The binder covered a surface of a flavodoxin family protein from a Pseudomonadota bacterium, made up of one face of a helix, a tryptophan-bearing strand and the neighbouring loops. The binder itself was a helical miniprotein of 90 residues. All structures and outcomes here were computed rather than measured, and real binding may differ.

Target sequence: MKSLVIFSSQTNNTRKLAEAVAMELDAEMVPVDQAEDLAGYDRIALGFWFKGGGPDPATQEFLPKLAGKTVFFFATHGASANSSHAKNGLDKAGELAVGAVIAGSFSCPGEVSAKVQATVAEKNPKAPWLPDAPAAAGHPDANDIALLRQAIRTAFPRSHP

Starting binder: SSFVNSPEGERAYDFLFRLVSSYMEPEDIEDMISLYKKGRYKELVEYLKEYGDFSEEDKKELAGYSLSDIILILRKIMADLSGTEFNENQ

The predicted pose of the binder on its target:
């Protein structure tokens, strides 16, 4: 079975996850806006980020193209997101991937850059996510990557060692 | 003399900064910074508009600004958030 990693990432957080998945699967990586030809791939690992409790807009537009594929979702969420918001976002992606088989999923927090945090703290200290940003520091971390690798191995088992 | 340096521009900055930082996830903010660094300025406004869960009061105030003024202020906000120097004529 041949695998492809597709990712929608404007930040380093989702790209870190995508790189780990591609390494685990020994697969090519393609940005979601360049993923035009899925013929020849049986299994798609799709990485995205959350916007408004669901997949980002580029991912939403892409998801229907996964019909007939076996799919693994991986995502980062903002510091203000909780596990129910992460689950809802992953469930929404599954609903949009009509005709796909969802083999598994993974999500974790994504670190907010220090400059963004400092500037927001200065100019809008009441920003709702700001109190949670310290807990996201360092994420995705080595433990997140280890859990992701375990999840993808379970979902997309290798055909040979 | 430019809008961004006027009292009206400072009020627009404070308003738009609050919209971006209060309503958007941090990853949305980083995505907007990426668009800004690529010179994709009109897409900053489209990104903000796709986040259409603003209050009716905020939507009304937003509608009071011209598109060019919104673009200019969002560019300034992205420069500040990313620590880059703002050049109004770019």
């Amino acid at each position: 079975m041949k695998s492809l990693v597709i990712f929608s990432s404007q930040t380093n957080n989702t790209r870190k996850l995508a790189e780990a998945v591609a390494m685990e699967l020994d697969a090519e990586m393609v940005p979601v806006d360049q993923a035009e030809d899925l013929a020849g791939y049986d299994r798609i690992a799709l990485g995205f980020w959350f916007k408004g409790g669901g997949p980002d807009p580029a991912t939403q537009e892409f998801l229907p193209k996964l019909a007939g594929k076996t799919v693994f979702f991986f995502a980062t969420h903002g510091a203000s997101a909780n596990s129910s918001h992460a689950k809802n976002g992953l469930d929404k992606a599954g609903e949009l991937a009509v005709g796909a088989v969802i083999a598994g999923s993974f999500s974790c927090p994504g670190e907010v850059s220090a400059k963004v945090q400092a500037t927001v703290a200065e100019k809008n200290p009441k920003a709702p996510w700001l109190p949670d940003a310290p807990a996201a520091a360092g994420h995705p971390d080595a433990n997140d990557i280890a859990l992701l690798r375990q999840a993808i191995r379970t979902a997309f088992p290798r055909s040979h060692p | 003399s430019s809008f961004v340096n006027s009292p009206e521009g400072e009020r627009a900055y404070d308003f738009l900064f609050r919209l971006v930082s209060s309503y958007m996830e941090p990853e949305d903010i980083e995505d907007m910074i990426s668009l800004y660094k690529k010179g994709r300025y009109k897409e900053l406004v489209e990104y903000l508009k796709e986040y259409g869960d603003f209050s009716e009061e905020d939507k009304k105030e937003l509608a009071g600004y011209s598109l060019s003024d919104i673009i200019l202020i969002l560019r300034k906000i992205m420069a500040d958030l990313s620590g880059t120097e703002f050049n109004e004529n770019q």

Initially, binder Phe17 and Leu81 lay against the target helix spanning Val116 to Lys123. The binder's second helix placed Pro26 and Ile29 against target Trp129 and three acidic residues around target Trp49, while its third helix met target Lys51. All mutations below were made in the binder.

## Step 1: Positions 18 and 81

Arg18 to Lys with Leu81 to Arg was predicted to diminish binding greatly. Binder Arg18 had only grazed target Asn124, whereas Leu81, in the fifth helix, had rested on target Val116 and Thr119. The variant could not be placed reliably. A charge on that largely nonpolar patch was the likelier cause, although neither mutation was tested alone.

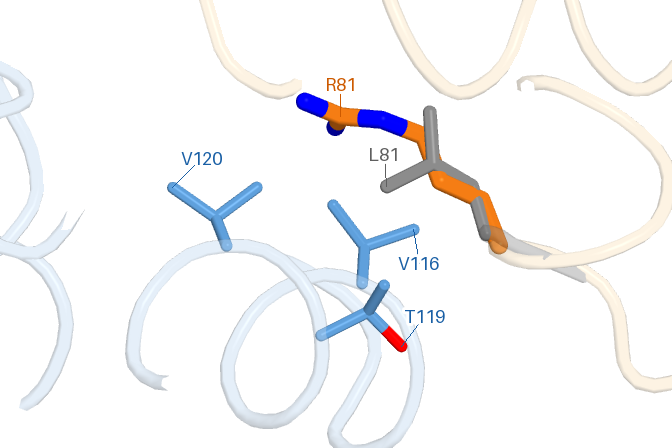
Leu81 to Arg overlaid on the earlier pose, with the old side chain gray, the new one orange, and target Val116, Thr119 and Val120 blue. Dashes in these pictures mark polar contacts in a single prediction; some don't hold up in repeat predictions, and the text doesn't count them.

## Step 2: Positions 30 and 81

Glu30 to Ala with Leu81 to Ala underperformed the starting design in silico. Binder position 30 lost its hydrogen bonds to target Ser113, and Ala81 scarcely reached the target helix. Either truncation could have been responsible.

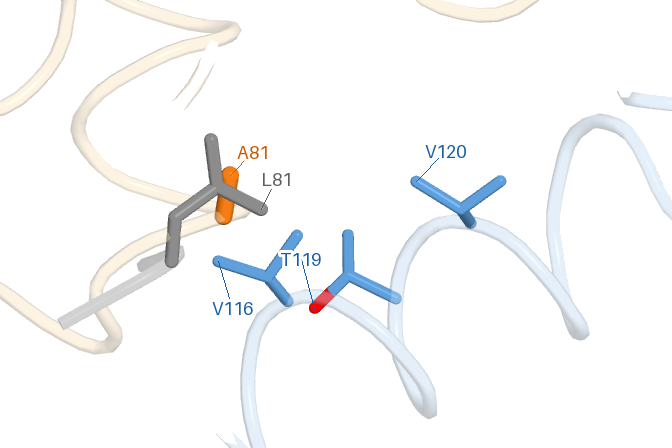
Leu81 to Ala beside target Val116, Thr119 and Val120.

## Step 3: Position 51

Tyr51 to Trp left predicted binding essentially unchanged and was not kept. The tyrosine, in the binder's third helix, had leaned on target Lys51, which the larger indole only brushed.

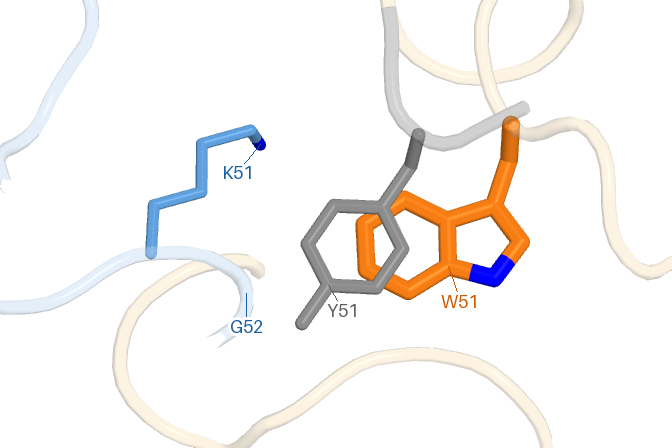
Tyr51 to Trp near target Lys51 and Gly52.

## Step 4: Positions 17 and 29

With Phe17 to Asp and Ile29 to Val, predicted binding was far weaker. Phe17, in the binder's first helix, had covered target Thr119, Val120, Lys123 and Asn124, and binder Ile29 had touched target Trp129. No dependable pose emerged. Burying a carboxylate in place of an aromatic ring is generally costly, though the shorter valine may have contributed.

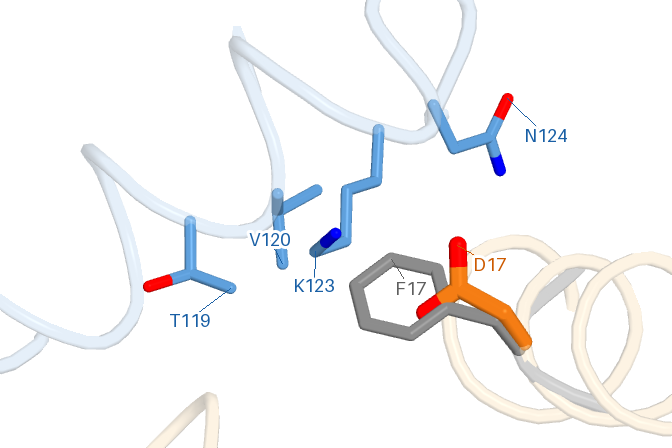
Phe17 to Asp superimposed on the earlier pose, with target Thr119, Val120, Lys123 and Asn124.

## Step 5: Positions 31 and 34

Asp31 to Glu with Ser34 to Asn outperformed the starting design in silico and became the best design so far. Binder residue 31 moved from target Trp49 to Gln10, while residue 34 made no lasting contact before or after. Elsewhere, binder Asp28 gained a salt bridge to target Lys51, and binder Ile29 reached target Val116. The benefit may have come from this broader resettling of the second helix.

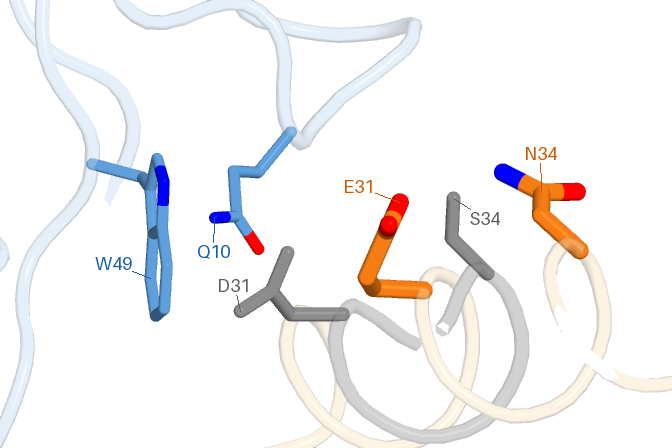
Asp31 to Glu and Ser34 to Asn, with target Gln10 and Trp49.

## Step 6: Positions 28 and 81

Asp28 to Glu with Leu81 to Met made no appreciable difference in silico, and neither was retained. The longer acid preserved the salt bridge to target Lys51. Methionine stayed on target Thr119 but left Val116, suggesting that a flexible nonpolar chain was tolerated there.

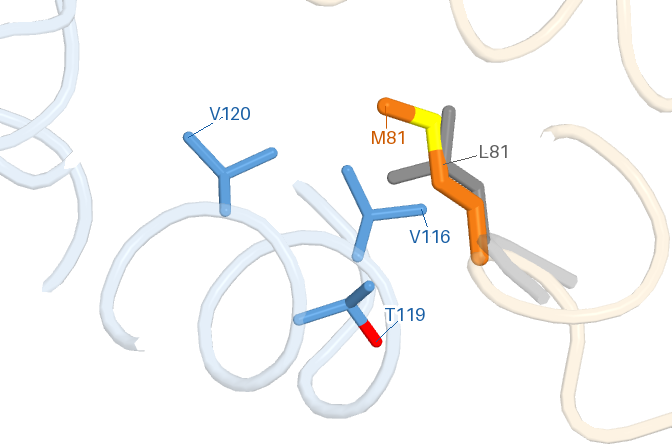
Leu81 to Met alongside target Val116, Thr119 and Val120.

## Step 7: Position 47

Tyr47 to Gln was predicted to diminish binding. The tyrosine, in the binder's third helix, had only skimmed target Trp49, and glutamine formed a hydrogen bond to target Lys51. However, binder Asp28 lost its salt bridge to that lysine and its contact with target Trp49, which may have outweighed the new bond.

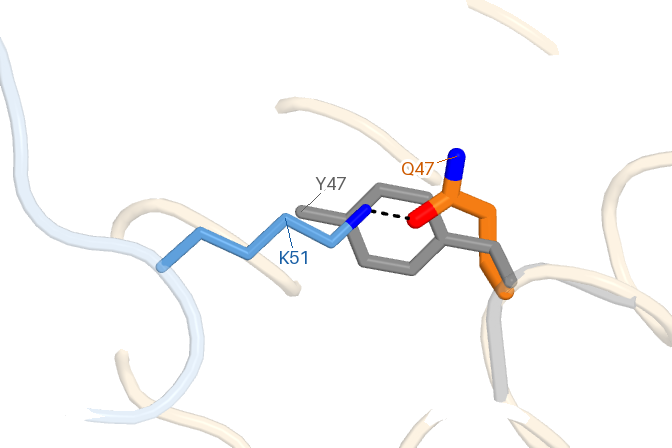
Tyr47 to Gln near target Lys51, with the earlier binder overlaid on the new pose.

## Step 8: Position 47

Tyr47 to Leu underperformed the best design so far in silico. Leucine made only glancing contact with target Lys51, and the salt bridge from binder Asp28 disappeared again. The tyrosine may therefore have helped to position its neighbours despite making little contact itself.

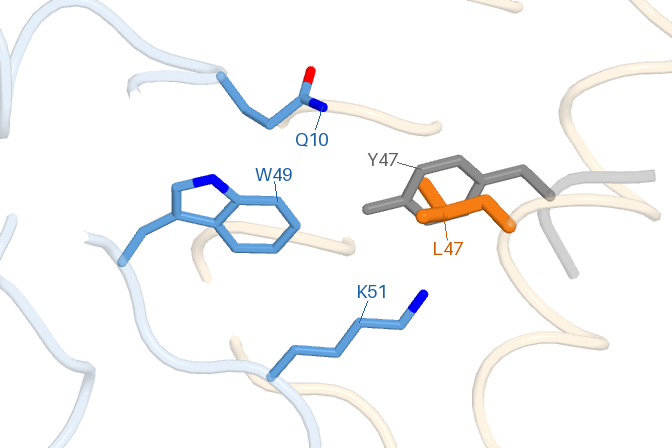
Tyr47 to Leu with target Gln10, Trp49 and Lys51.

## Step 9: Positions 26 and 31

Pro26 to Asp with Glu31 to Asp gave much weaker predicted binding. Binder residue 26 still lay against target Val112 and Trp129, but now brought a charge to those nonpolar groups. Binder residue 31 returned from target Gln10 to Trp49, undoing part of step 5. Both changes were plausible liabilities.

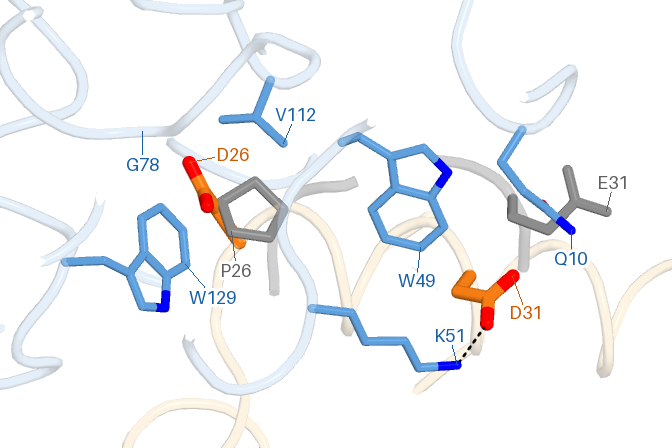
Pro26 to Asp and Glu31 to Asp among target Gln10, Trp49, Val112 and Trp129.

## Step 10: Position 17

After Phe17 to Met, predicted binding was about the same, and phenylalanine was kept. Methionine retained only target Lys123 among the ring's partners. This tolerance suggested that step 4 reflected more than the loss of an aromatic ring.

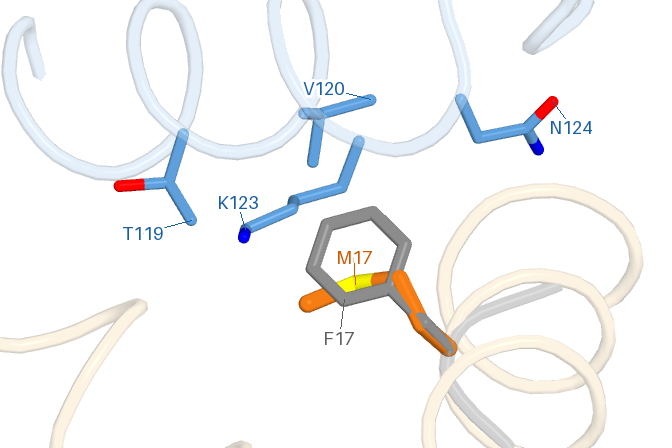
Phe17 to Met beside target Thr119, Val120, Lys123 and Asn124.

## Step 11: Positions 27 and 31

Glu27 to Asp with Glu31 to Ile was predicted to boost binding, and both were carried forward. The shorter acid kept its contacts with target Thr11 and Trp49, while isoleucine touched target Trp49 as well as Gln10. A hydrocarbon side chain probably suited the indole better than a carboxylate, but the two contributions were not separated.

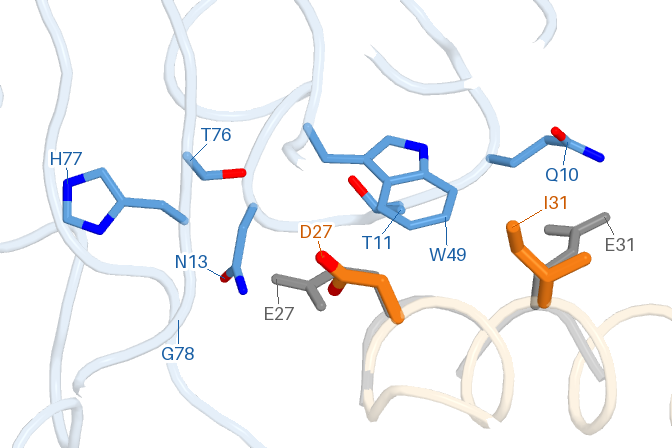
Glu27 to Asp and Glu31 to Ile, with target Gln10, Thr11 and Trp49.

## Step 12: Positions 51 and 81

Tyr51 to Trp with Leu81 to Ile underperformed the best design so far by a wide margin in silico. Both positions kept their partners, so direct contacts did not explain the result. Elsewhere, binder Ile29 left target Val116, and binder Asp80 lost a backbone hydrogen bond to target Thr119. Isoleucine's branching near the backbone may have disturbed the fit, although the tryptophan had been neutral only in an earlier design.

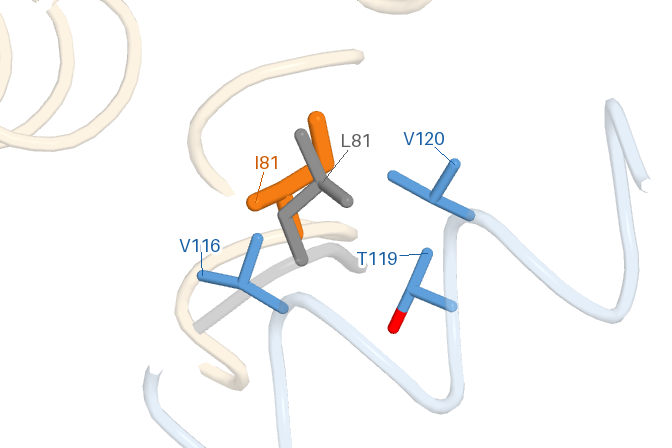
Leu81 to Ile facing target Val116, Thr119 and Val120.

## Step 13: Positions 27 and 29

Asp27 to Ile with Ile29 to Arg sharply diminished predicted binding. Binder Ile27 added a contact with target Gln10, but binder Arg29 lost target Val116, and binder Pro26 slipped off target Trp129. A long, charged side chain may have disrupted this hydrophobic cluster, though removing the acid could also have mattered.

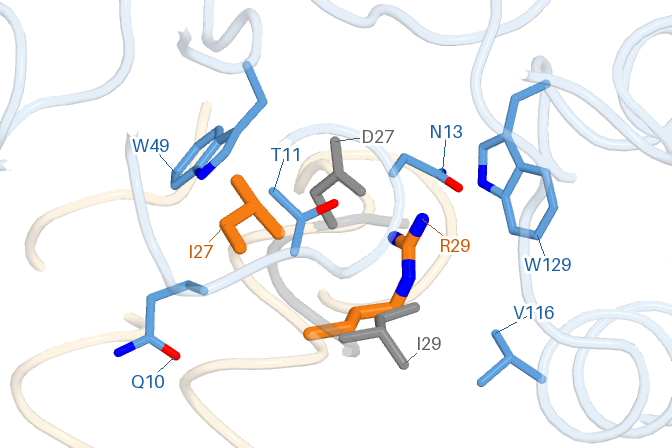
Asp27 to Ile and Ile29 to Arg among target Gln10, Trp49, Val116 and Trp129.

## Step 14: Position 31

Ile31 to Leu gave stronger predicted binding and was adopted. Leucine contacted the same target residues, Gln10 and Trp49. Binder Asn34 now formed a hydrogen bond to target Gln10, and binder Met24 gained a backbone hydrogen bond to target Trp129. Because leucine and isoleucine are isomers, the gain probably reflected shape or leucine's greater preference for helices.

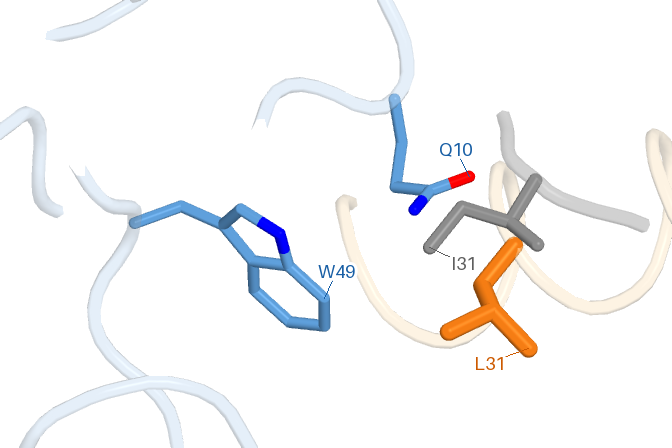
Ile31 to Leu against target Gln10 and Trp49.

## Step 15: Positions 22 and 30

The variant carrying Ser22 to Gly and Glu30 to Asp underperformed in silico. Glycine removed a hydrogen bond to target Asn124, and the shortened acid hardly reached target Thr11. The bond between binder Asn34 and target Gln10 also vanished, so several small losses may have added up.

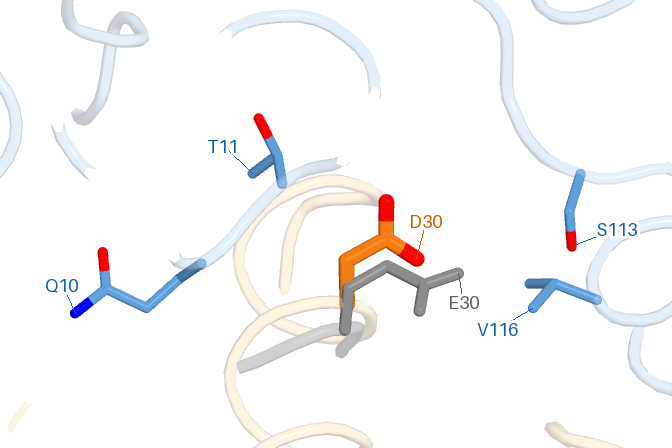
Glu30 to Asp near target Gln10, Thr11, Ser113 and Val116.

## Step 16: Positions 18 and 51

With Arg18 to Lys and Tyr51 to Thr, predicted binding was weaker. Binder residue 18 remained at the fringe of target Asn124. The tyrosine had lain against target Lys51 and Pro57, and the smaller threonine gave up most of that contact, making it the likelier cause.

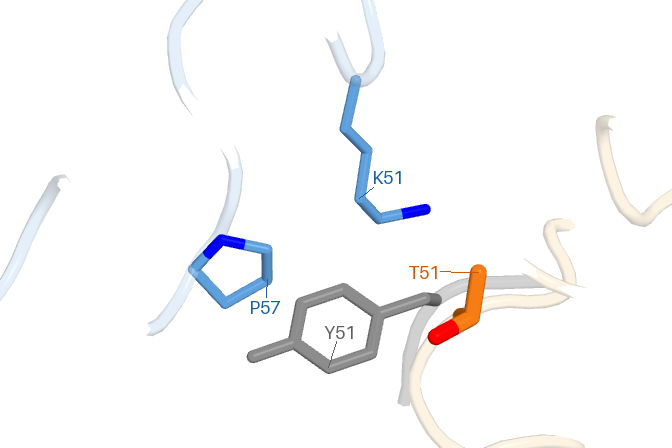
Tyr51 to Thr beside target Lys51 and Pro57.

## Step 17: Positions 27 and 51

Asp27 to Glu with Tyr51 to Lys was predicted to diminish binding severely. Glutamate gained hydrogen bonds to target Thr11 and the backbone of Gln10. The binder's new lysine, however, lost target Pro57 and sat against the target's own Lys51. Repulsion between like charges may have outweighed the added bonds, although the glutamate also reversed part of step 11.

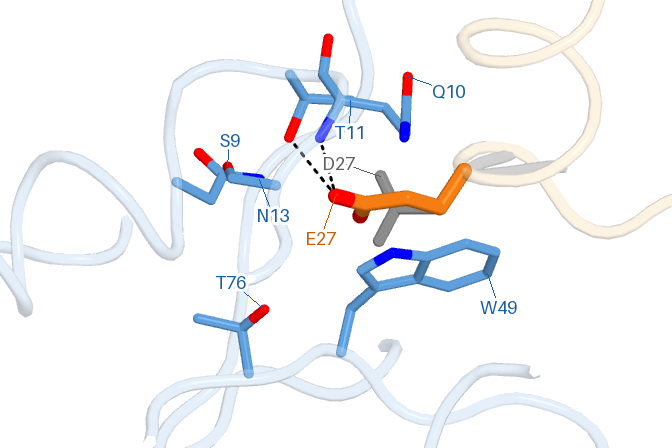
Asp27 to Glu with target Gln10, Thr11 and Trp49.

## The final design and the target's preferences

The best design overall came from step 14 and far outperformed the start in silico. Its net mutations were Glu27 to Asp, Asp31 to Leu and Ser34 to Asn.

Final binder: SSFVNSPEGERAYDFLFRLVSSYMEPDDIELMINLYKKGRYKELVEYLKEYGDFSEEDKKELAGYSLSDIILILRKIMADLSGTEFNENQ

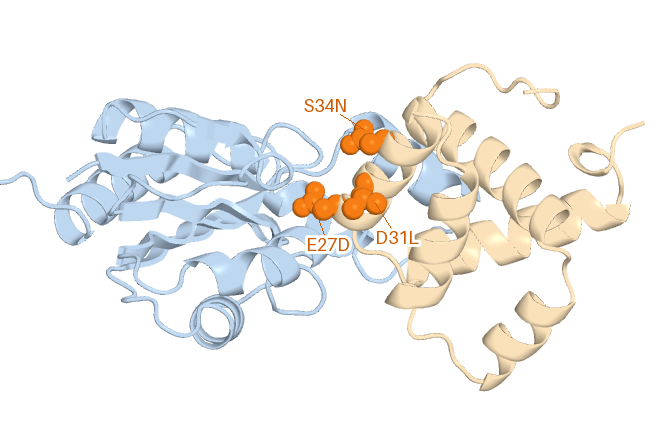
The final complex, with the target pale blue, the binder pale orange and the side chains that differ from the start as orange spheres.

The predictions favored nonpolar side chains at the main contact points: binder Leu31 against target Gln10 and Trp49, binder Pro26 and Ile29 around target Trp129, and binder Phe17 and Leu81 on the target helix. Methionine was tolerated at the last two positions.

Around these, the favored binder had an acid at position 28 for target Lys51, Ser22 for target Asn124, and Asn34 for target Gln10. It also kept its own Asp27 and Glu30, with tyrosine at position 47 and an aromatic ring at 51.

The predictions disfavored charges at binder positions 17, 26, 29 and 81, alanine or isoleucine at 81, a shorter side chain at 30, and threonine or lysine at 51. Those cautions came from paired mutations and were less certain than the isolated preferences for leucine over isoleucine at 31 and for tyrosine over glutamine or leucine at 47.